Researcher: The target is an acyl-CoA thioesterase from Actinomycetes, possibly one domain of it, and the binder is an antibody Fv. The site poses a charge problem. Target R40, R110 and R114 want acidic partners, yet target D107, D112 and E115 sit close to two of those arginines and would repel the same acids. Beside them lie target H64 and a polar loop, G66 to S69. Where should a binder put its charges, and where should it simply fill space? These are the sequences, numbered straight along each chain rather than by an antibody scheme.

Target: MLHHARFATLLDRGIDAYWRSKGYAVSASADVGDGLNVVRALTLTYHHPVTEVGEIFLWLWVRHLGTTSVQYGFRFVDGDGTTVFAEGTRTNVRIDPATMRPAPWSDAARADARELLGAEGSEAPELIRR

Starting binder, VH (H:) and VL (L:): VH: QVQLVESGGGLVKPGGSLRLSCAASGFTIRNDEMSWVRQAPGKGLEWVGRIENKFDEYTTDYAAPVKGRFTFSRDDSKNTLYLQMSSLKTEDTALYYCTTEQQLYSKGSQGRVYWGQGTLVTVSS VL: DIQMTQSPSSLSASVGDRVTITCRASQSISKYLNWYQQKPGKAPKFLIYANKPADGGVPSRFRGSGSGTDFTLTISSLQPEDFATYYCQQDYSTLLTFGQGTKVEIK

Modelled complex:
């Protein structure tokens, strides 16, 4: 049985992989775009248990992109996408490290996040665990 | 059917104040960014500003000509936007539209952009 | 703010003509440019986003193209219902700006 906390870790890995693919630095905390960010909200629904055997794929998209925030949608699936192990949403907020208050995304980071805007289920999932 | 209906326009003297409303029906604004766009008589479109949804804590942005004089608010339970105008100038004379600002999608379906019919604000001595 | 400049300010054309309207941004806006159509006495209609039709109701004769600073709206064969004013608008920045408009009139 995959421990339920592992989905949050796998989600961090998937989000970090996206931003790294766009050339952004990624720290021990989840960076979104070109700055410090924090997780403001996470919802996670478990549908089917996962054994230690088998691959897990991640569907990741952006549900909403605000001036200071981004809401991801996500779904963890098997290799053919027919079994949904878990799904949910995650809201990140960009933070100005000098004030610790919400701050706007750069235009470049907004553009890179906009590449993930879409309806759920329209993107090919990415392998996130072997 | 989807509608956005602006109201509260009228004649006001320079320096005066006015409050506009935008009532939505046929959809809920709860998850939408909403904006105001104005059009002076015989002129082009001018973006006035935006109010974000709950997930961005209703953050507002304003175009430079109105910043500090206009204040947006929304009441999602009443499905209504508000525009409080103060220190009005003759150059604020325009037809004021409320609109949705739908997210652009790189893949998949485009979101909807709805417009009202506008409410006229005339600022004149 | 990002300034949007349309050209021409107006044009006259006949039904069946190919019409091209240009829009230039004061800085790169990637592909994030929208086009609106407005008929007299009506609210604007969302026509093109990022060079794609806004929805399935947009006639195929409308095509957007460009990236960076230079963009065009092309109407391949002008129809009577296409006589209107067209606006470009960038949404690359959170401070949105419109071009001044291009009026398309019947010759």
């Amino acid at each position: 049985m995959l421990h339920h906390a592992r989905f949050a870790t796998l989600l961090d890995r998937g989000i970090d992989a996206y931003w790294r693919s766009k050339g952004y630095a990624v720290s021990a905390s989840a960076d979104v775009g070109d700055g410090l960010n924090v997780v403001r909200a996470l919802t996670l629904t478990y549908h089917h248990p996962v054994t230690e055997v088998g691959e897990i794929f991640l569907w990741l998209w952006v549900r909403h992109l605000g001036t200071t925030s981004v809401q991801y949608g996500f779904r963890f699936v098997d290799g053919d996408g027919t079994t949904v192990f878990a799904e949910g949403t995650r809201t990140n907020v960009r933070i100005d490290p000098a004030t610790m208050r919400p701050a706007p995304w750069s235009d470049a980071a907004r553009a890179d996040a906009r590449e993930l805007l879409g309806a759920e289920g329209s993107e090919a999932p990415e392998l996130i665990r072997r | 059917q989807v509608q956005l209906v602006e109201s509260g326009g009228g004649l006001v003297k320079p320096g005066g104040s006015l409050r506009l409303s935008c009532a939505a029906s046929g959809f809920t604004i709860r998850n939408d960014e909403m904006s105001w766009v104005r059009q002076a008589p015989g002129k082009g479109l001018e973006w006035v500003g935006r109010i974000e949804n709950k997930f961005d804590e209703y953050t507002t942005d304003y175009a430079a000509p109105v910043k500090g004089r206009f204040t947006f608010s929304r009441d999602d339970s009443k499905n209504t936007l508000y525009l409080q105008m103060s220190s009005l100038k003759t150059e604020d004379t325009a037809l004021y539209y409320c609109t949705t600002e739908q997210q652009l999608y790189s893949k998949g379906s485009q979101g909807r952009v709805y417009w009202g019919q506008g409410t006229l604000v005339t600022v004149s001595s | 703010d990002i300034q949007m400049t349309q050209s021409p300010s107006s044009l006259s054309a006949s039904v069946g003509d190919r019409v091209t309207i240009t829009c230039r941004a004061s800085q790169s806006i990637s592909k994030y440019l929208n086009w609106y159509q407005q008929k007299p006495g009506k609210a604007p209609k969302f026509l093109i986003y990022a060079n794609k039709p806004a929805d399935g109701g947009v006639p195929s004769r409308f095509r957007g193209s460009g990236s960076g600073t230079d963009f065009t709206l092309t109407i391949s064969s002008l129809q009577p219902e296409d006589f209107a004013t067209y606006y470009c608008q960038q949404d690359y920045s959170t401070l949105l700006t419109f071009g001044q408009g291009t009026k398309v009139e019947i010759k």

Modeller: A caution first: the structures and the binding outcomes here are all computed, not measured, and any of them may be mistaken. In the starting model, the heavy chain covers R40, H64 and the polar loop. H:E57 forms a salt bridge with target R40, and H:E52 hydrogen-bonds to target T67. The light chain covers the helical side, where L:D91 forms a salt bridge with target R114 and L:Y92 packs against target D107.

Researcher: Start with the heavy chain's third loop. What does H:S106->P do?

Modeller: This variant is predicted to bind more weakly, so the starting design remains the running best. H:S106 only grazes target L117 there, so little direct contact is at stake. The proline's own placement is too uncertain to read contacts from. A plausible reason is that proline stiffens the backbone and cannot offer a backbone N-H, which may disturb the loop.

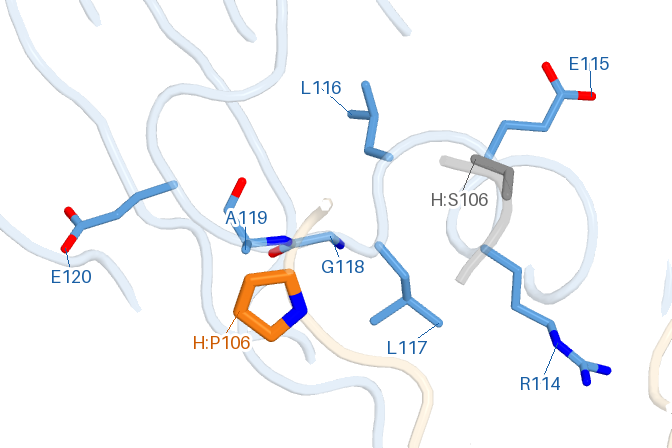
H:S106->P laid onto the earlier design's pose, with the old side chain gray, the new one orange and target residues including R114, E115 and L117 blue. Dashes in these pictures mark polar contacts in a single prediction; the text counts only contacts that most of the models share.

Researcher: On the light chain, L:S93 lies near both an acid and an arginine of the target. What about L:S93->D?

Modeller: It underperforms in silico, and the serine stays. L:S93 makes only slight contact with target D107 and R110. An aspartate there could be drawn to R110 but repelled by D107, and the repulsion may win. That is a guess from charge alone, because the new side chain has no dependable modelled position.

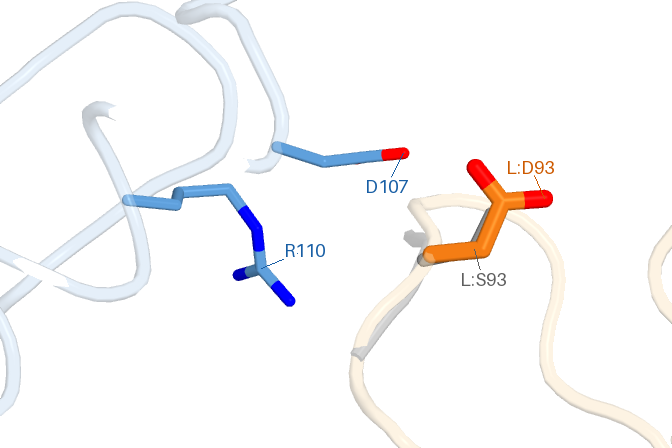
L:S93->D laid onto the earlier design's pose, near target D107 and R110.

Researcher: The next residue, L:T94, packs on target R110. Does L:T94->D fare differently, with an acid facing that arginine?

Modeller: No, it is inferior by the score, and the running best is unchanged. The threonine is small and uncharged, and it rests against R110. Simple charge pairing would favor aspartate here, so the known contacts do not explain the result, and the model does not place the new residue with confidence.

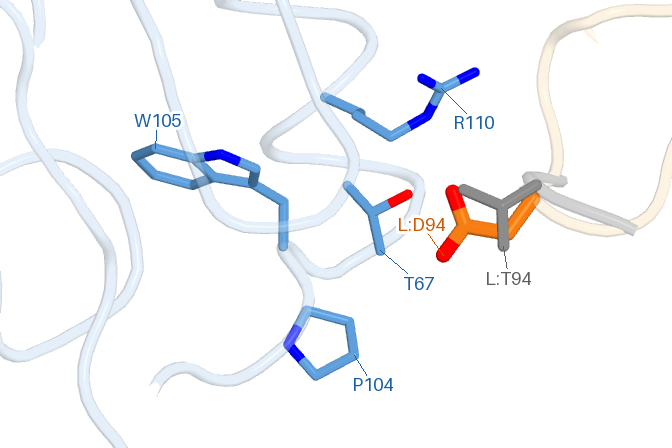
L:T94->D, with target T67, P104, W105 and R110 drawn.

Researcher: Now two replacements together: H:E52->L in the second heavy loop and L:Y92->W in the third light loop.

Modeller: The pair is predicted to weaken binding, and neither replacement is kept. In the running best, H:E52 hydrogen-bonds to target T67, including its backbone. L:Y92 packs on target D107, while its own backbone hydrogen-bonds to R110. Leucine's side chain cannot hydrogen-bond, so the loss at T67 may contribute. With both changes made at once and neither new residue reliably placed, the blame can't be divided.

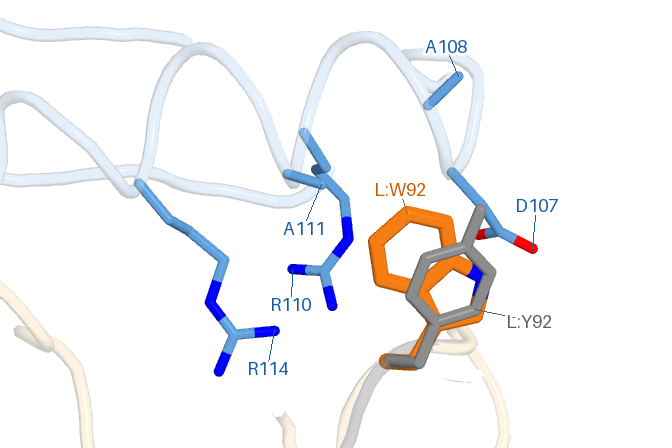
L:Y92->W laid onto the earlier design's pose, with target D107, A108, R110, A111 and R114 drawn.

Researcher: Then take that light-chain position alone. L:Y92->F keeps the ring and removes only the hydroxyl.

Modeller: Even so, this variant ranks below the running best, and tyrosine stays. The recorded contacts are ring packing on target D107 and a backbone hydrogen bond to R110, and neither obviously needs the hydroxyl. The result suggests that tyrosine's polar end matters in some way, but the contacts do not show how.

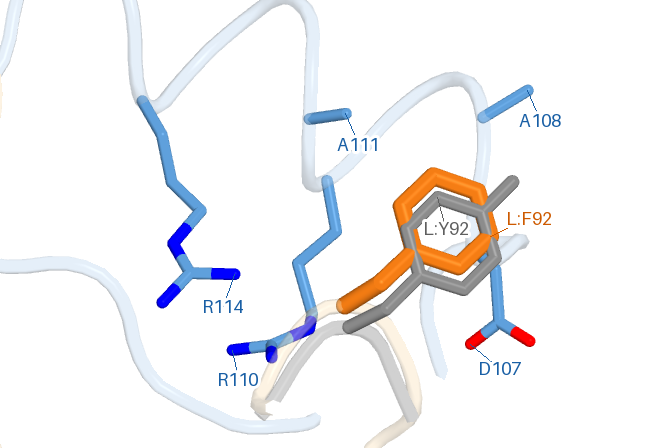
L:Y92->F beside target D107, A108, R110, A111 and R114.

Researcher: L:S30, in the first light loop, has no steady contact with the target. What does L:S30->R bring?

Modeller: It outperforms the running best in silico and takes its place. The arginine packs on target A111 and forms a salt bridge with target D112, where the serine did nothing lasting. The likely reason is the new pairing of opposite charges. Elsewhere, H:Q103 no longer packs on target H64, a loss that the prediction evidently tolerates. Since this is a single replacement, the gain belongs to it.

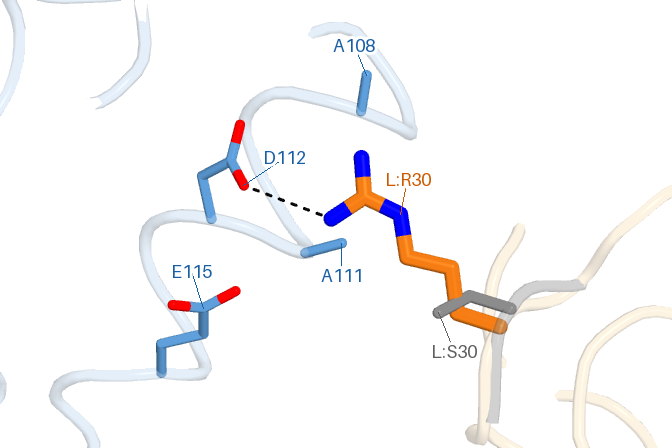
L:S30->R, with target A108, A111, D112 and E115 drawn.

Researcher: With L:R30 carried forward, consider L:D91->L together with L:S93->E.

Modeller: This pair is predicted to bind far more weakly, a large drop, and L:R30 stays in an otherwise unchanged running best. L:D91 forms a salt bridge with target R114 and also hydrogen-bonds to it through its backbone. Leucine has no charge to offer, so losing that salt bridge probably accounts for part of the fall. The glutamate adds an acid near target D107, where L:S93->D also did poorly. The two effects can't be separated, and neither new side chain is confidently positioned.

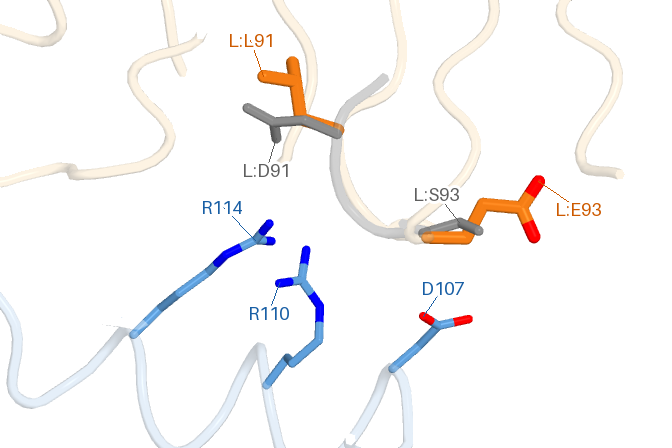
L:D91->L and L:S93->E near target D107, R110 and R114.

Researcher: Back to the heavy chain: H:N31->D in the first loop, with H:E57->D in the second.

Modeller: Together they are predicted to strengthen binding, and both are carried forward. H:D57 keeps the salt bridge with target R40 despite its shorter side chain. H:D31 now grazes target H64, which H:N31 did not steadily reach. Around them, H:E33 packs on H64, H:E52 on G66 and H:T59 on T67. A slightly closer fit of the heavy chain would be consistent with these gains, but the prediction doesn't say which replacement brings them.

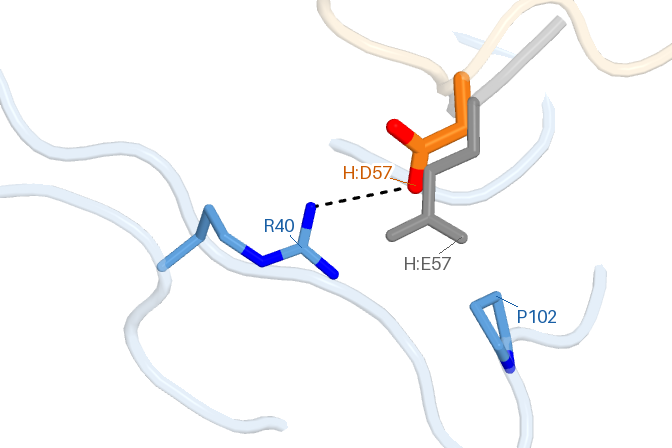
H:E57->D, with target R40 and P102 drawn.

Researcher: On that new background, try H:Q103->Y with L:D91->N.

Modeller: The double variant is inferior by the score, so H:Q103 and L:D91 remain. What makes it instructive is that the heavy chain gains contacts. H:Y103 hydrogen-bonds to the backbone of target L65 and G66 and packs on L65, while H:F55 and H:Y105 both pack on H64. Against that, H:E33 loses its packing on H64, and H:E52 loses its packing on G66 and T67. On the light chain, L:N91 keeps the backbone hydrogen bond to target R114 but not the salt bridge. Losing that charge pair is a reasonable suspect, though not an isolated one.

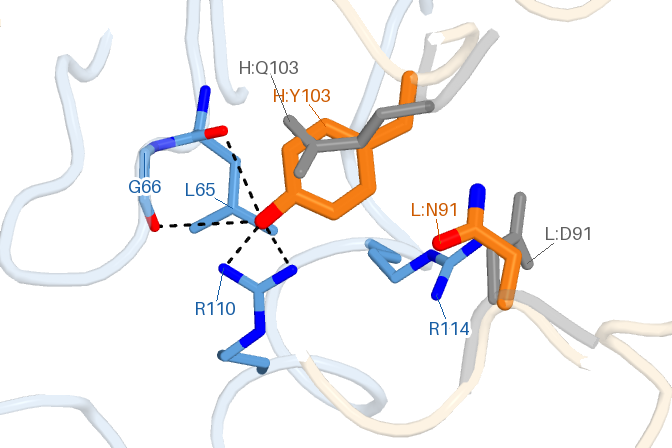
H:Q103->Y and L:D91->N, with target L65, G66, R110 and R114 drawn.

Researcher: H:K107 has no steady contact with the target in the running best. Does H:K107->G matter?

Modeller: Hardly; the variant is predicted to bind about as tightly as the running best, and the lysine is retained. Neither residue holds a steady contact with the target, which fits a neutral result.

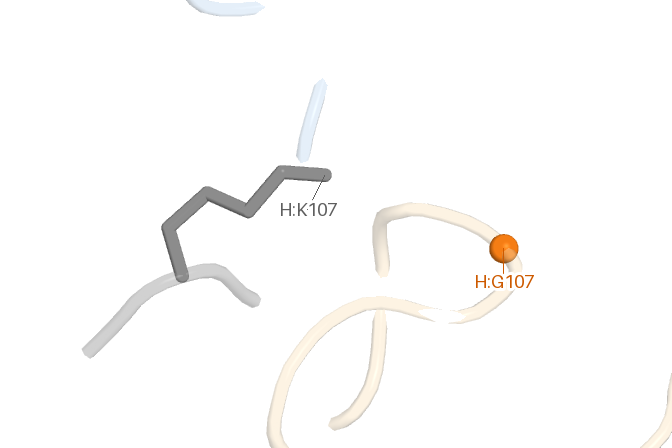
H:K107->G, with the old binder laid onto the new pose and no target residue close enough to be drawn.

Researcher: Next, two replacements in the second heavy loop: H:N53->V and H:F55->L.

Modeller: This pair is superior by the score and becomes the running best. Beforehand, H:N53 only brushes target H64 and H:F55 only brushes S69. Afterwards, H:V53 packs on H64, and H:L55 packs on H64, Q71 and T91. Compact aliphatic side chains seem to fill this patch better than the amide and the larger aromatic ring did. The credit is shared, because neither replacement is tested alone.

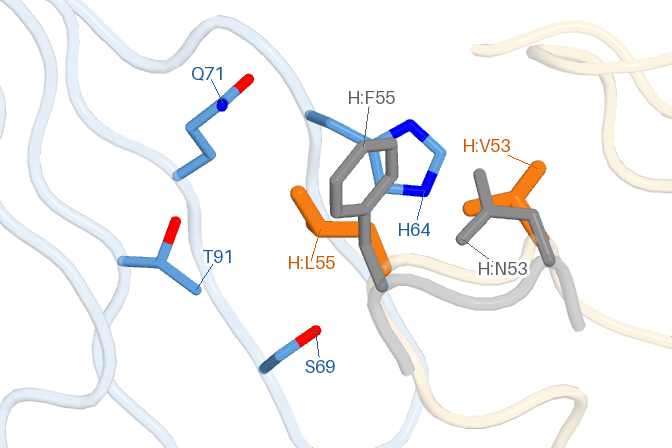
H:N53->V and H:F55->L beside target H64, S69, Q71 and T91.

Researcher: With H:V53 and H:L55 in place, what about shortening H:E33->D and trimming L:I29->V?

Modeller: The change is neutral in silico, and neither replacement is adopted. H:E33 packs on target H64, whereas H:D33 only skims it. Nearby, H:D56 gains a hydrogen bond to H64 but gives up its packing on G66 and its hydrogen bonds to the backbone of T67 and T68. L:29 has no steady target contact with either side chain. Gains and losses may roughly cancel, though the contacts alone can't prove it.

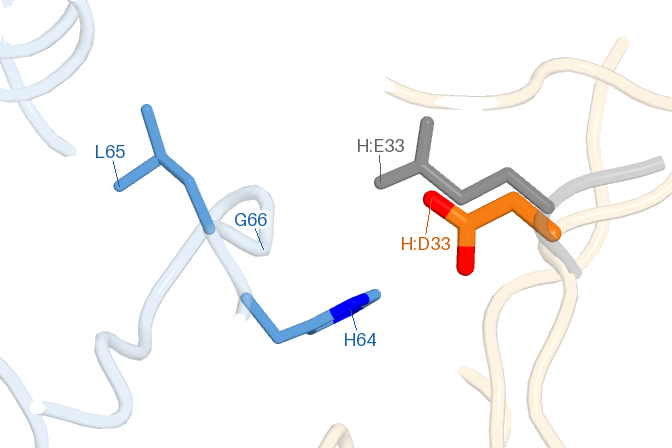
H:E33->D, with target H64, L65 and G66 drawn.

Researcher: Return to the third heavy loop with H:S106->K and H:K107->H.

Modeller: Again there is no clear predicted difference, and the running best stands. That is surprising from the contacts. In the current model H:S106 packs on target E115, hydrogen-bonds to its backbone and shares a backbone-to-backbone hydrogen bond with L117, while H:K107 packs on S122. H:K106 makes only loose contact around R63, H64, L117 and G118, and H:H107 has no steady contact. The contacts don't explain why losing so much costs so little; perhaps this edge of the interface contributes only modestly.

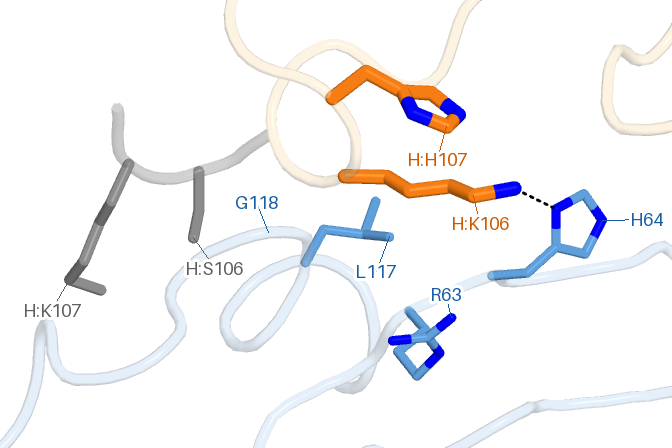
H:S106->K and H:K107->H, with the old binder laid onto the new pose and target R63, H64, L117 and G118 drawn.

Researcher: And H:K107->G again, now joined by H:S109->D?

Modeller: This variant also scores level with the running best, and neither replacement is kept. H:G107 merely skims target G118 in place of the lysine's packing on S122, and residue 109 has no steady target contact before or after. Small changes at the margin fit a flat outcome.

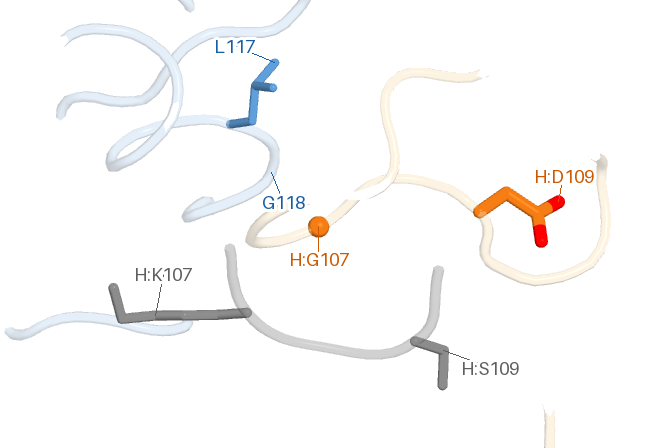
H:K107->G and H:S109->D, with the old binder laid onto the new pose and target L117 and G118 drawn.

Researcher: Which design finishes as the overall best?

Modeller: The one carrying L:S30->R, H:N31->D, H:E57->D, H:N53->V and H:F55->L. It is predicted to bind far more tightly than the starting design, with moderate confidence in its modelled interface.

Final binder, VH and VL: VH: QVQLVESGGGLVKPGGSLRLSCAASGFTIRDDEMSWVRQAPGKGLEWVGRIEVKLDDYTTDYAAPVKGRFTFSRDDSKNTLYLQMSSLKTEDTALYYCTTEQQLYSKGSQGRVYWGQGTLVTVSS VL: DIQMTQSPSSLSASVGDRVTITCRASQSIRKYLNWYQQKPGKAPKFLIYANKPADGGVPSRFRGSGSGTDFTLTISSLQPEDFATYYCQQDYSTLLTFGQGTKVEIK

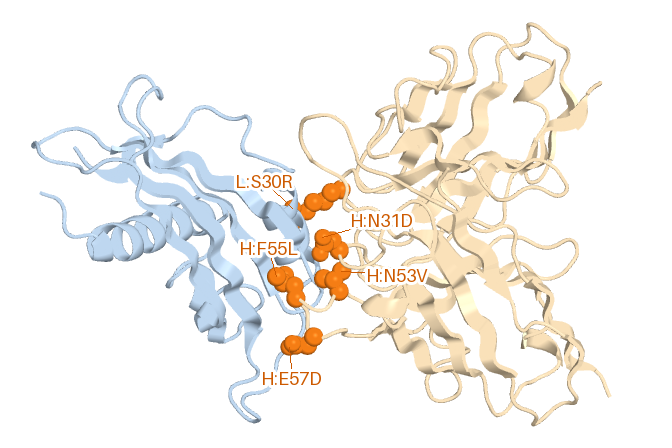
The whole final complex, with the target pale blue, the binder pale orange and the side chains that differ from the start shown as orange spheres.

Researcher: So what does this target want from a binder?

Modeller: The predictions favor matching each charge to its own partner. The clearest single lesson is a basic residue at L:30, where arginine reaches target D112. They also favor an acid at L:91 facing R114: both variants without it do worse, though each carries a second change. At H:57, glutamate and aspartate both pair with R40, so an acid suits that position, while the benefit of the shorter one is untested alone.

Around target H64, Q71 and T91, compact aliphatic residues at H:53 and H:55 look favorable as a pair. On the polar loop, H:E52 and H:D56 supply hydrogen bonds to T67 and its neighbors. Keeping them is sensible, although H:52 is tested only alongside another change and H:56 not at all.

On the light chain, keep tyrosine at L:92, since even phenylalanine is predicted to be weaker. Avoid extra acids at L:93 and L:94; nearby arginines don't rescue them in the predictions. Proline at H:106 is also best avoided, whereas lysine there is tolerated alongside H:H107. H:107 itself accepts glycine with no clear predicted cost, so it is a better place for variation than the charged positions at the core.